The starting design was an 89-residue helical minibinder that lay with its third and fourth helices against a DUF4174 domain-containing protein from Methylobacteriaceae. All structures and binding outcomes described here came from computation, and none was measured.

Target sequence: MMDSITPAKAEHDPLARYRWTARVLVVLAADPESPDLAEQKRQIESLKDGAAERELVVVQPPAGSAEATALRTWLGLSSEPFQAVLVGKDGGVKLRAAKPIMAPELVATIDAMPMRQDEMRRRTRSP

Starting binder sequence: SIYAEFDRIFEKYAGKLDSKIVRAVEKELIELAKEKGLSEEELSNLGEFVYFLMLRAYRAAGEEVSDSEREEAAKFTDEFLERLKKALQ

The predicted pose of the binder on its target:
Amino acid sequence: MMDSITPAKAEHDPLARYRWTARVLVVLAADPESPDLAEQKRQIESLKDGAAERELVVVQPPAGSAEATALRTWLGLSSEPFQAVLVGKDGGVKLRAAKPIMAPELVATIDAMPMRQDEMRRRTRSP
Amino acid sequence: SIYAEFDRIFEKYAGKLDSKIVRAVEKELIELAKEKGLSEEELSNLGEFVYFLMLRAYRAAGEEVSDSEREEAAKFTDEFLERLKKALQ
Repeated sequence: MMDSITPAKAEHDPLARYRWTARVLVVLAADPESPDLAEQKRQIESLKDGAAERELVVVQPPAGSAEATALRTWLGLSSEPFQAVLVGKDGGVKLRAAKPIMAPELVATIDAMPMRQDEMRRRTRSP
Repeated sequence: SIYAEFDRIFEKYAGKLDSKIVRAVEKELIELAKEKGLSEEELSNLGEFVYFLMLRAYRAAGEEVSDSEREEAAKFTDEFLERLKKALQ
């Protein structure tokens, strides 16, 4: 569906510093002791070097912060207690969930992108 | 696939990109996308893919891509996606 009301261009994008350099997992939790936040952190940690290999950074602003508010507005998110959003290098939303995104799903979504085989070759030597 | 066809278009111009050639590339990509159609998944992936192809085409001369070339690739890709969206309306 096309949206005839276009959001502001990149001039107020809270993720502008990552555009074209990194994929971003945005993690928003209303409660810093949320079990969902703890689970999301475990899933991120389970990636080990796999996050860096995929140029994935995690952005988790403090609850109630200006950055958290700006991200909710920019990404069109409701006031759910927990939200996780995978944003591509192009600023497009690739995954959106009100619960933790599991590491296998993060990996599968990124690795399905058509350039991923070539990205892996550039970072590692092939025989 | 649409990705393989985009790849072929960029291969024609690898190592040769300049301001005139990028205009021709954009036109070819848009016309191909209109002819073939795009799935939602394909459209979702095009931004990162076209940016990657631009960088690869600049890199074809065997050197690192400059900051200026990265900025041009980003600008080209943003403009391409915007024009593609309008062309597919």

The binder's helix 3 ran across the target's K89 loop and the helix bearing P114, M115, D118 and R122. Helix 4 met another target loop, at R19 and W20. Each variant was built on the running best, initially this design, and compared with it.

The first variant combined E48W, F49Y and Y51V in helix 3. E48 had formed a salt bridge with target R23 and a hydrogen bond to the backbone of target K89, while F49 rested on the target's P114 and M115, and Y51 on its W20. It was predicted to bind far worse. No reliable pose emerged, leaving the cause unclear.

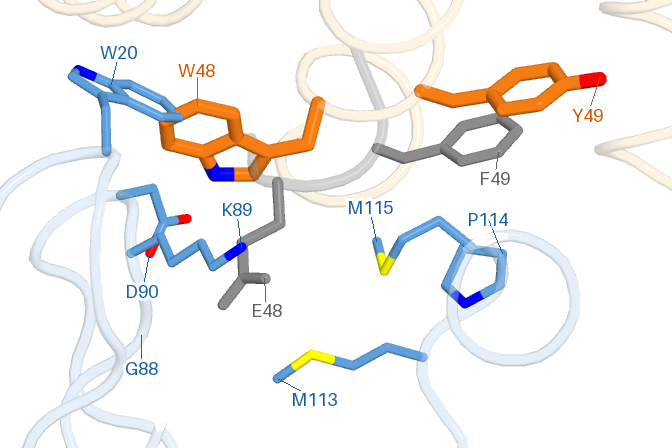
E48W and F49Y overlaid on the earlier pose near target K89, P114 and M115, with old side chains gray, new ones orange and target residues blue. Dashes in these pictures mark polar contacts in a single prediction; the text goes by what most predictions agree on, which may be fewer bonds.

Next came N45L, F49W and R59N. N45 and F49 had both touched target P114, and R59 lay against target R122 despite their like charges. Predicted binding was much worse. The pose shifted, L45 only grazed P114, and W49 and N59 had no lasting target contact. Tryptophan may have been too bulky for this spot.

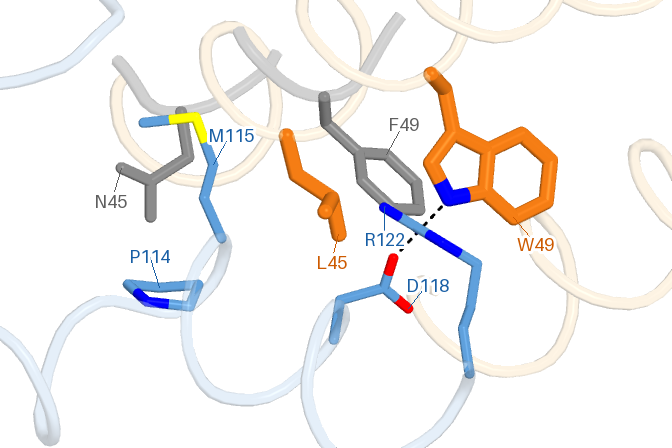
N45L and F49W, with the old binder overlaid on the new pose, near target P114, M115, D118 and R122.

E48Y, Y51Q and T77I replaced the partner of target R23 and two residues touching target W20. This variant was also predicted to bind far worse, and could not be placed with confidence. Losing a charge and an aromatic contact together may have been too much.

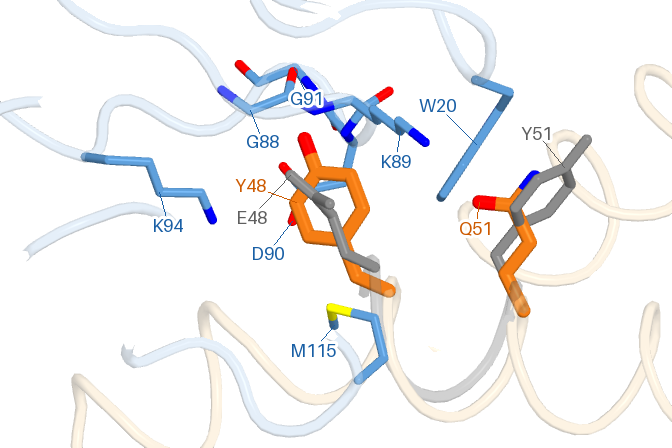
E48Y and Y51Q overlaid on the earlier pose near target W20, K89 and D90.

E48Q removed the charge facing target R23, while A74S and T77V altered two helix 4 contacts with target W20. Modest as these substitutions were, the prediction was for far worse binding. With no dependable pose, their effects could not be separated.

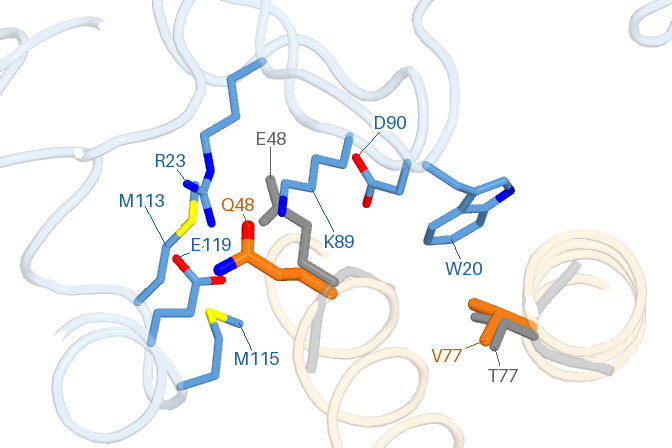
E48Q and T77V overlaid on the earlier pose near target W20, R23 and K89.

F49D, D78Q and L88M followed. F49 had covered target P114 and M115, D78 had paired with target R19, and L88 had no regular target contact. The variant was predicted to bind worse. In a shifted pose, Q78 hydrogen-bonded to R19 and W20, but D49 lost hold of the target and E48 lost its bridge to R23. Placing a charge by a nonpolar patch and giving up D78's salt bridge were both plausible costs.

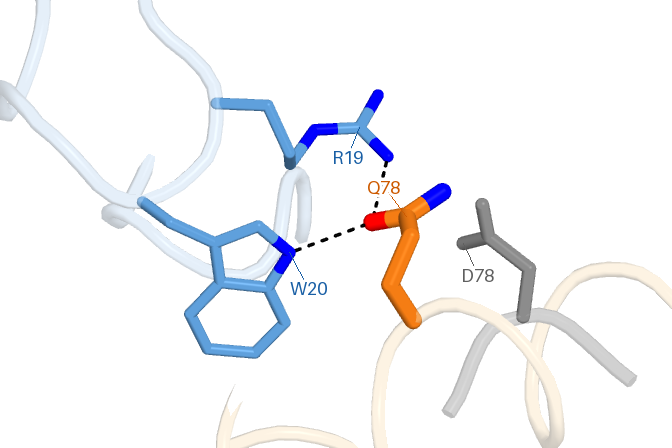
D78Q beside target R19 and W20.

E31A changed a helix 2 residue with no steady target contact, while F49V and F52I shrank two rings that had spanned the target's P114, M115 and D118. Predicted to bind better, this variant became the running best. The pose shifted so that V49 touched P114 and I52 reached all three residues. E48 gave up its bonds to target R23 and K89, settling against D90 and P114 and hydrogen-bonding to the backbone of M115. The smaller, branched side chains may have let helix 3 seat more snugly.

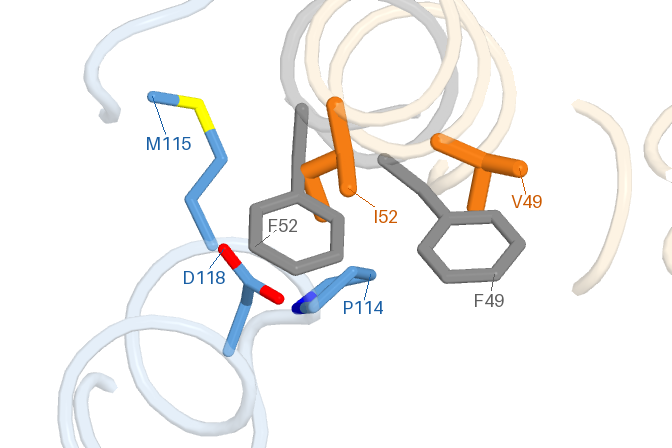
F52I and F49V beside target P114, M115 and D118.

On this new background, E48K reversed the charge beside target M115, A74Y enlarged a contact with target W20, and K75R changed a residue with no stable contact. The result was predicted to bind far worse and had no trustworthy pose. Lysine might seem a good match for nearby target D90, but it cannot accept a backbone hydrogen bond as glutamate can.

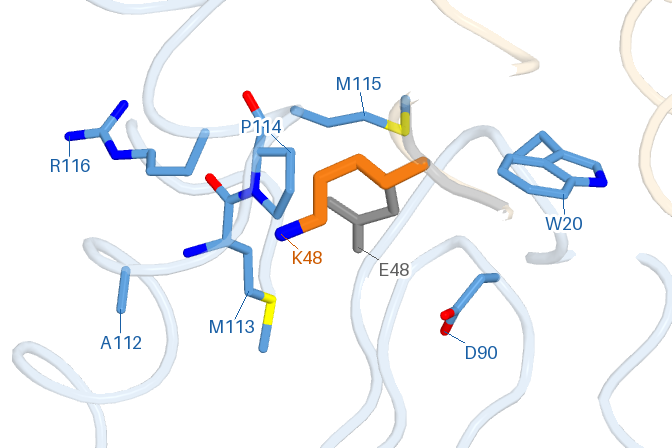
E48K overlaid on the earlier pose near target D90, P114 and M115.

S44M, Y51K and I52L came next. S44 had only skimmed target D90 and K94, Y51 now touched target W20 and M115, and I52 covered the P114 to D118 patch. Binding was expected to be much worse, and the pose was uncertain. A charged lysine was probably ill suited to lying between two hydrophobic residues.

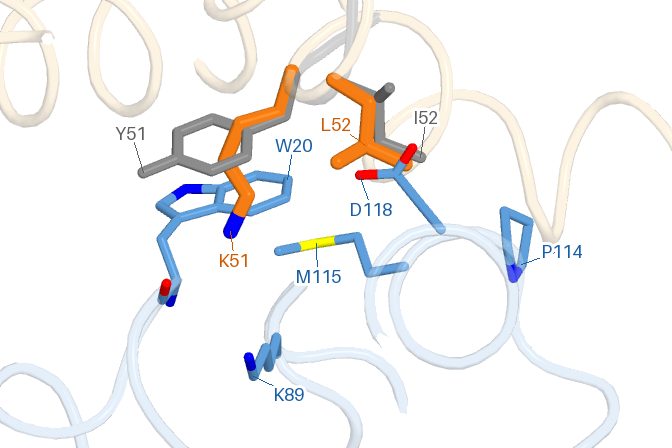
I52L and Y51K overlaid on the earlier pose near target W20, M115 and D118.

Another variant carried E48I, Y51W and R59Y, at positions facing the target's M115 backbone, W20 and R122 respectively. It too was predicted to bind far worse. No convincing placement was found, although isoleucine's inability to form a side-chain hydrogen bond offered one possible reason.

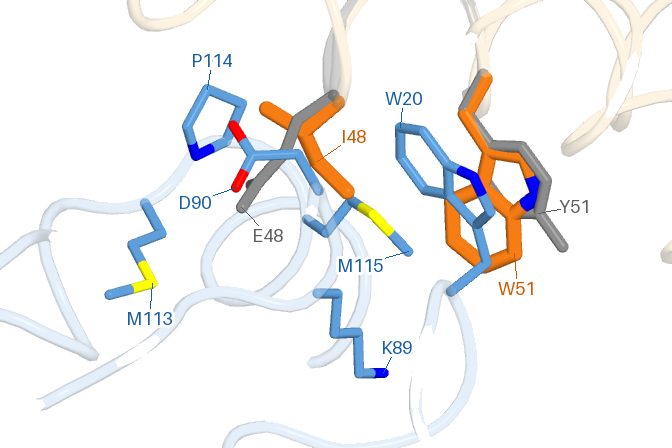
E48I and Y51W overlaid on the earlier pose near target W20, D90 and M115.

N45S shortened a contact with target P114, while E48Q and R59Y removed charges that sat near like charges on target D90 and R122. Predicted binding fell sharply, with no reliable pose. Any relief from repulsion apparently did not make up for what was lost.

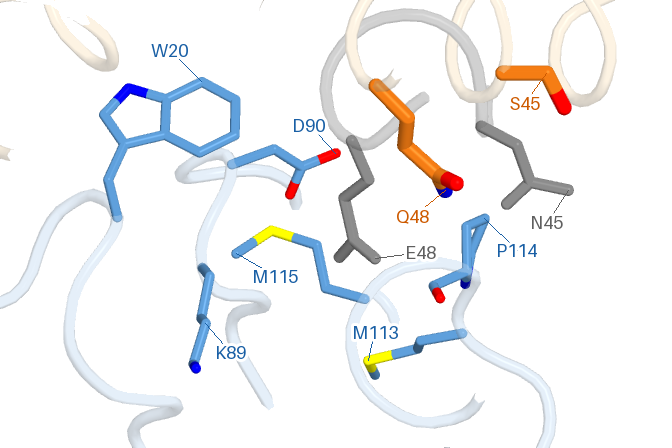
E48Q and N45S overlaid on the earlier pose near target D90, P114 and M115.

E48M and V49K changed two neighbors of target P114, and D78E lengthened the acid paired with target R19. This combination was predicted to bind much worse. Its pose was unresolved, but losing E48's hydrogen bond and putting a charge against the proline could both have hurt.

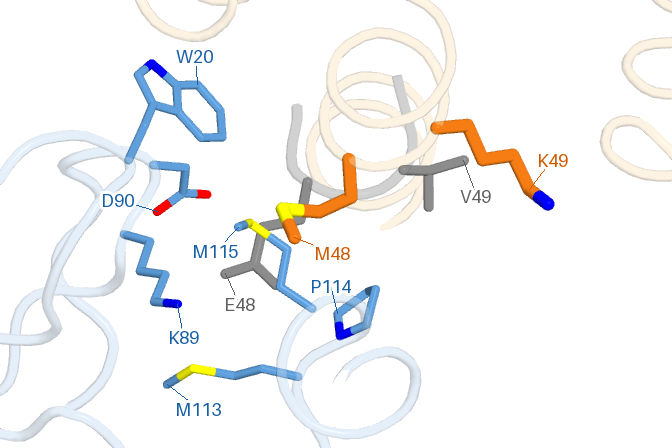
E48M and V49K overlaid on the earlier pose near target P114 and M115.

R8K, S44D and A74G were tried together. R8, in helix 1, had no steady target contact, S44 brushed target D90 and K94, and A74 leaned on target W20. The variant was predicted to bind better and became the running best. K8 and D44 added no firm contacts, but the backbone of G74 hydrogen-bonded to W20. Removing the methyl group may have let the tryptophan approach the helix, though no variant tested this alone.

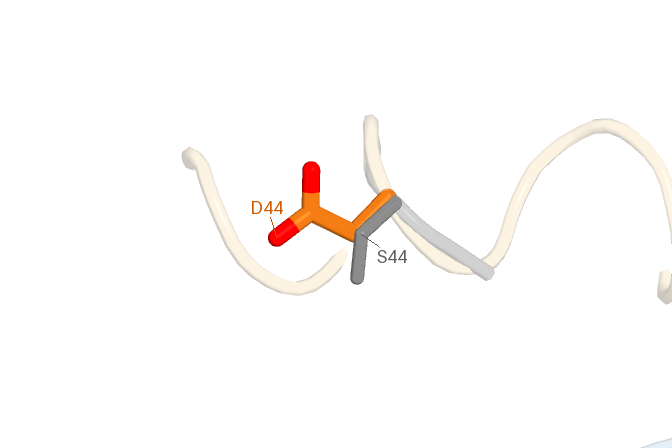
S44D, with no target residue close enough to be drawn.

G47V, Y51I and T77M all concerned target W20, which G47 had grazed and the other two had rested against. The prediction was far worse binding, without a credible pose. Added bulk at 47 and 77, or the missing ring at 51, may have spoiled the fit around the tryptophan.

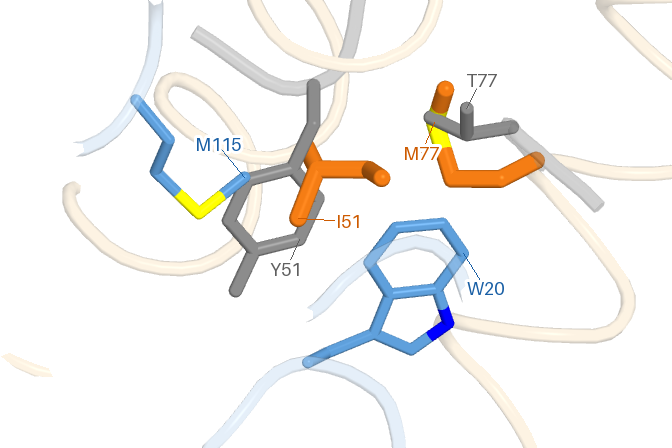
Y51I and T77M near target W20 and M115.

D44N, E48Y and D78E altered three acids: one glancing off target K94, one bonded to the target's M115 backbone, and one holding target R19 and W20. This variant was predicted to bind far worse. Like the earlier replacements of E48, it yielded no dependable pose.

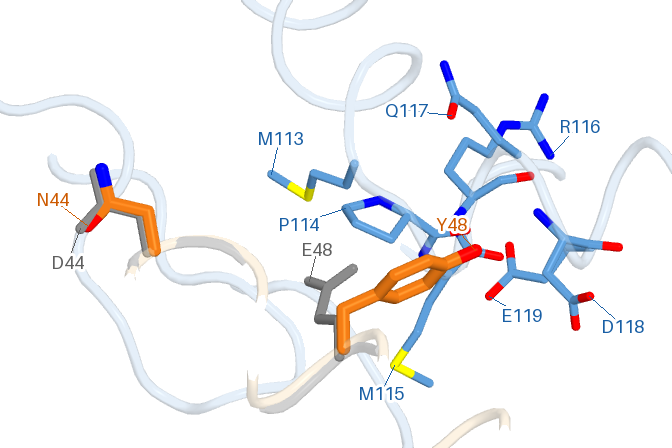
E48Y and D44N overlaid on the earlier pose near target P114, M115 and D118.

E48H, R56H and D78E changed the partner of the target's M115 backbone and the salt bridges to its D118 and R19. Much worse binding was predicted, and the placement was again uncertain. Histidine, shorter than arginine and mostly neutral, was probably a poor stand-in opposite D118.

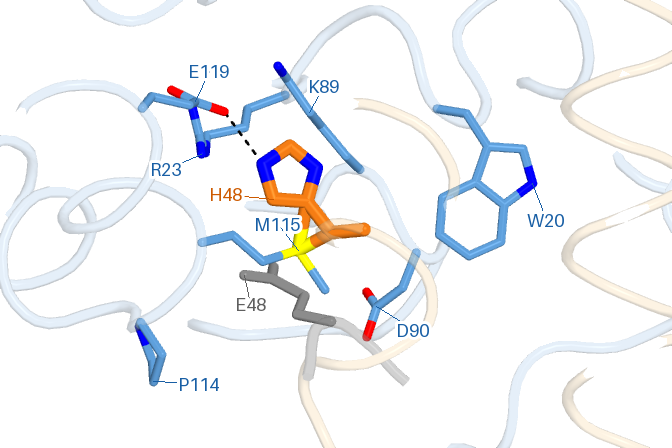
E48H near target D90, P114 and M115.

E48W and I52F put rings at two positions touching target P114 and M115, while D78P replaced the partner of target R19. The variant was predicted to bind far worse and found no clear pose. Besides removing a salt bridge, proline could have distorted helix 4.

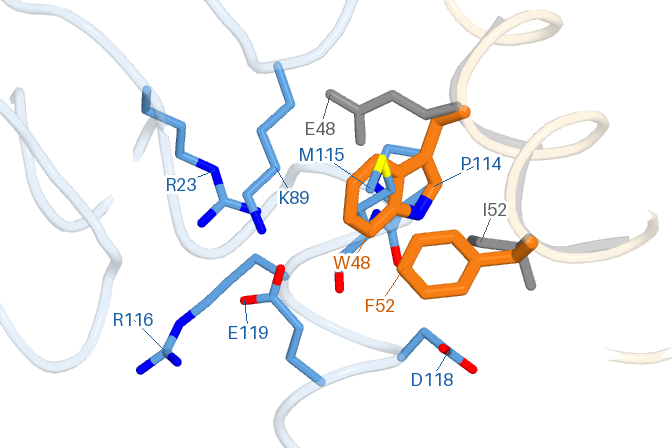
E48W and I52F overlaid on the earlier pose near target P114, M115 and D118.

D44Q, I52F and R59D changed a slight contact with target K94, the cover over target P114, M115 and D118, and the neighbor of target R122. Predicted binding was far worse. Q44 gained a backbone hydrogen bond to K94, but F52 touched only D118, D59 made no lasting contact, and R56 lost its salt bridge to D118. The restored ring may have fitted poorly in the shifted pose.

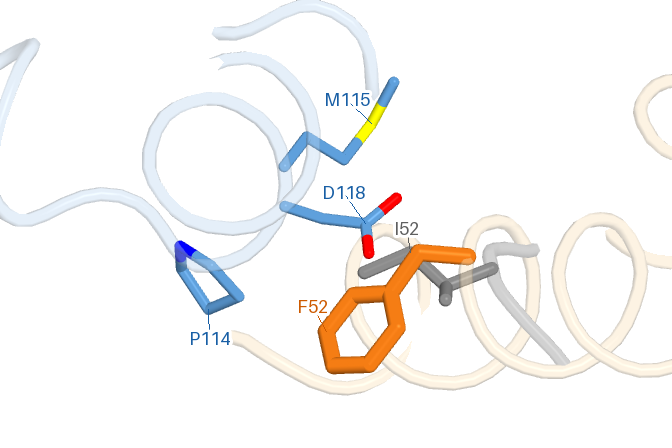
I52F near target P114, M115 and D118.

D44S, Y51F and G74N altered the light touch on target D90 and K94, the ring against target W20 and M115, and the glycine bonded to W20. This variant was predicted to bind worse. S44 and F51 kept their predecessors' contacts, while N74 rested on W20 without the backbone hydrogen bond. That loss was a plausible cause, though the missing tyrosine hydroxyl or aspartate charge could also have mattered.

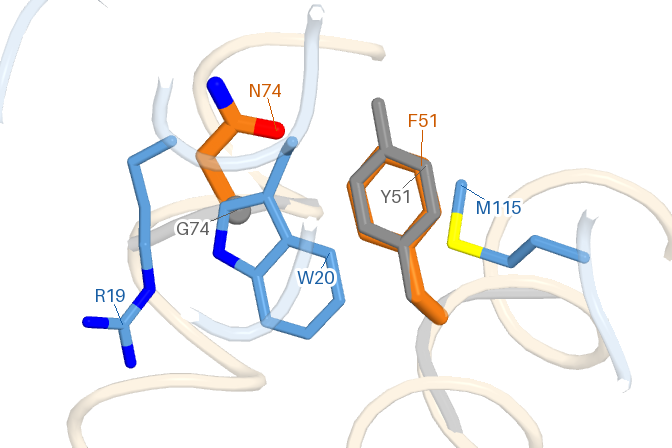
Y51F and G74N near target R19, W20 and M115.

The best design overall therefore carried E31A, F49V and F52I together with R8K, S44D and A74G. It was predicted to bind better than the start, with a confidently modelled interface.

Final binder sequence: SIYAEFDKIFEKYAGKLDSKIVRAVEKELIALAKEKGLSEEELDNLGEVVYILMLRAYRAAGEEVSDSEREEAGKFTDEFLERLKKALQ

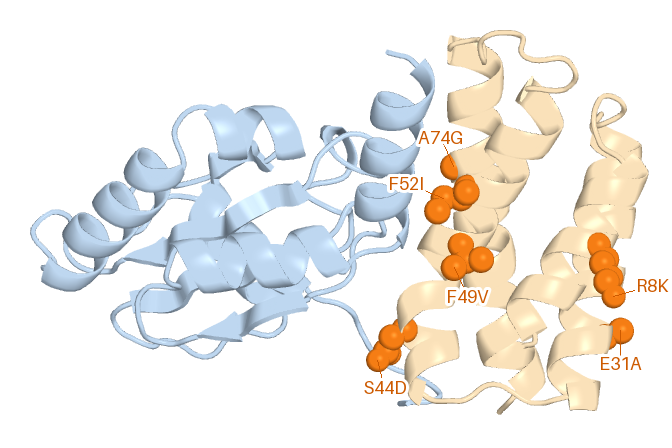
The final complex, with the target pale blue, the binder pale orange and side chains that differ from the start as orange spheres.

For this target, the predictions favor a binder that holds two patches. Against the target's P114, M115 and D118, they favor compact, branched hydrophobic side chains at binder positions 49 and 52, flanked by N45 and by an arginine at 56 to pair with D118. Glutamate at 48 reached the target's M115 backbone, and every variant that replaced it was predicted to bind far worse. Around target W20, they favor tyrosine at 51, glycine at 74, threonine at 77 and an aspartate at 78 that also pairs with target R19.

The predictions argue against large rings or charges at 49, a return to phenylalanine at 52, and crowding around W20. They also gave no support to replacing the binder's E48 or R59 just because each sat near a like charge. Since substitutions always came in groups, these preferences are inferences from combinations, and no single position's contribution was established.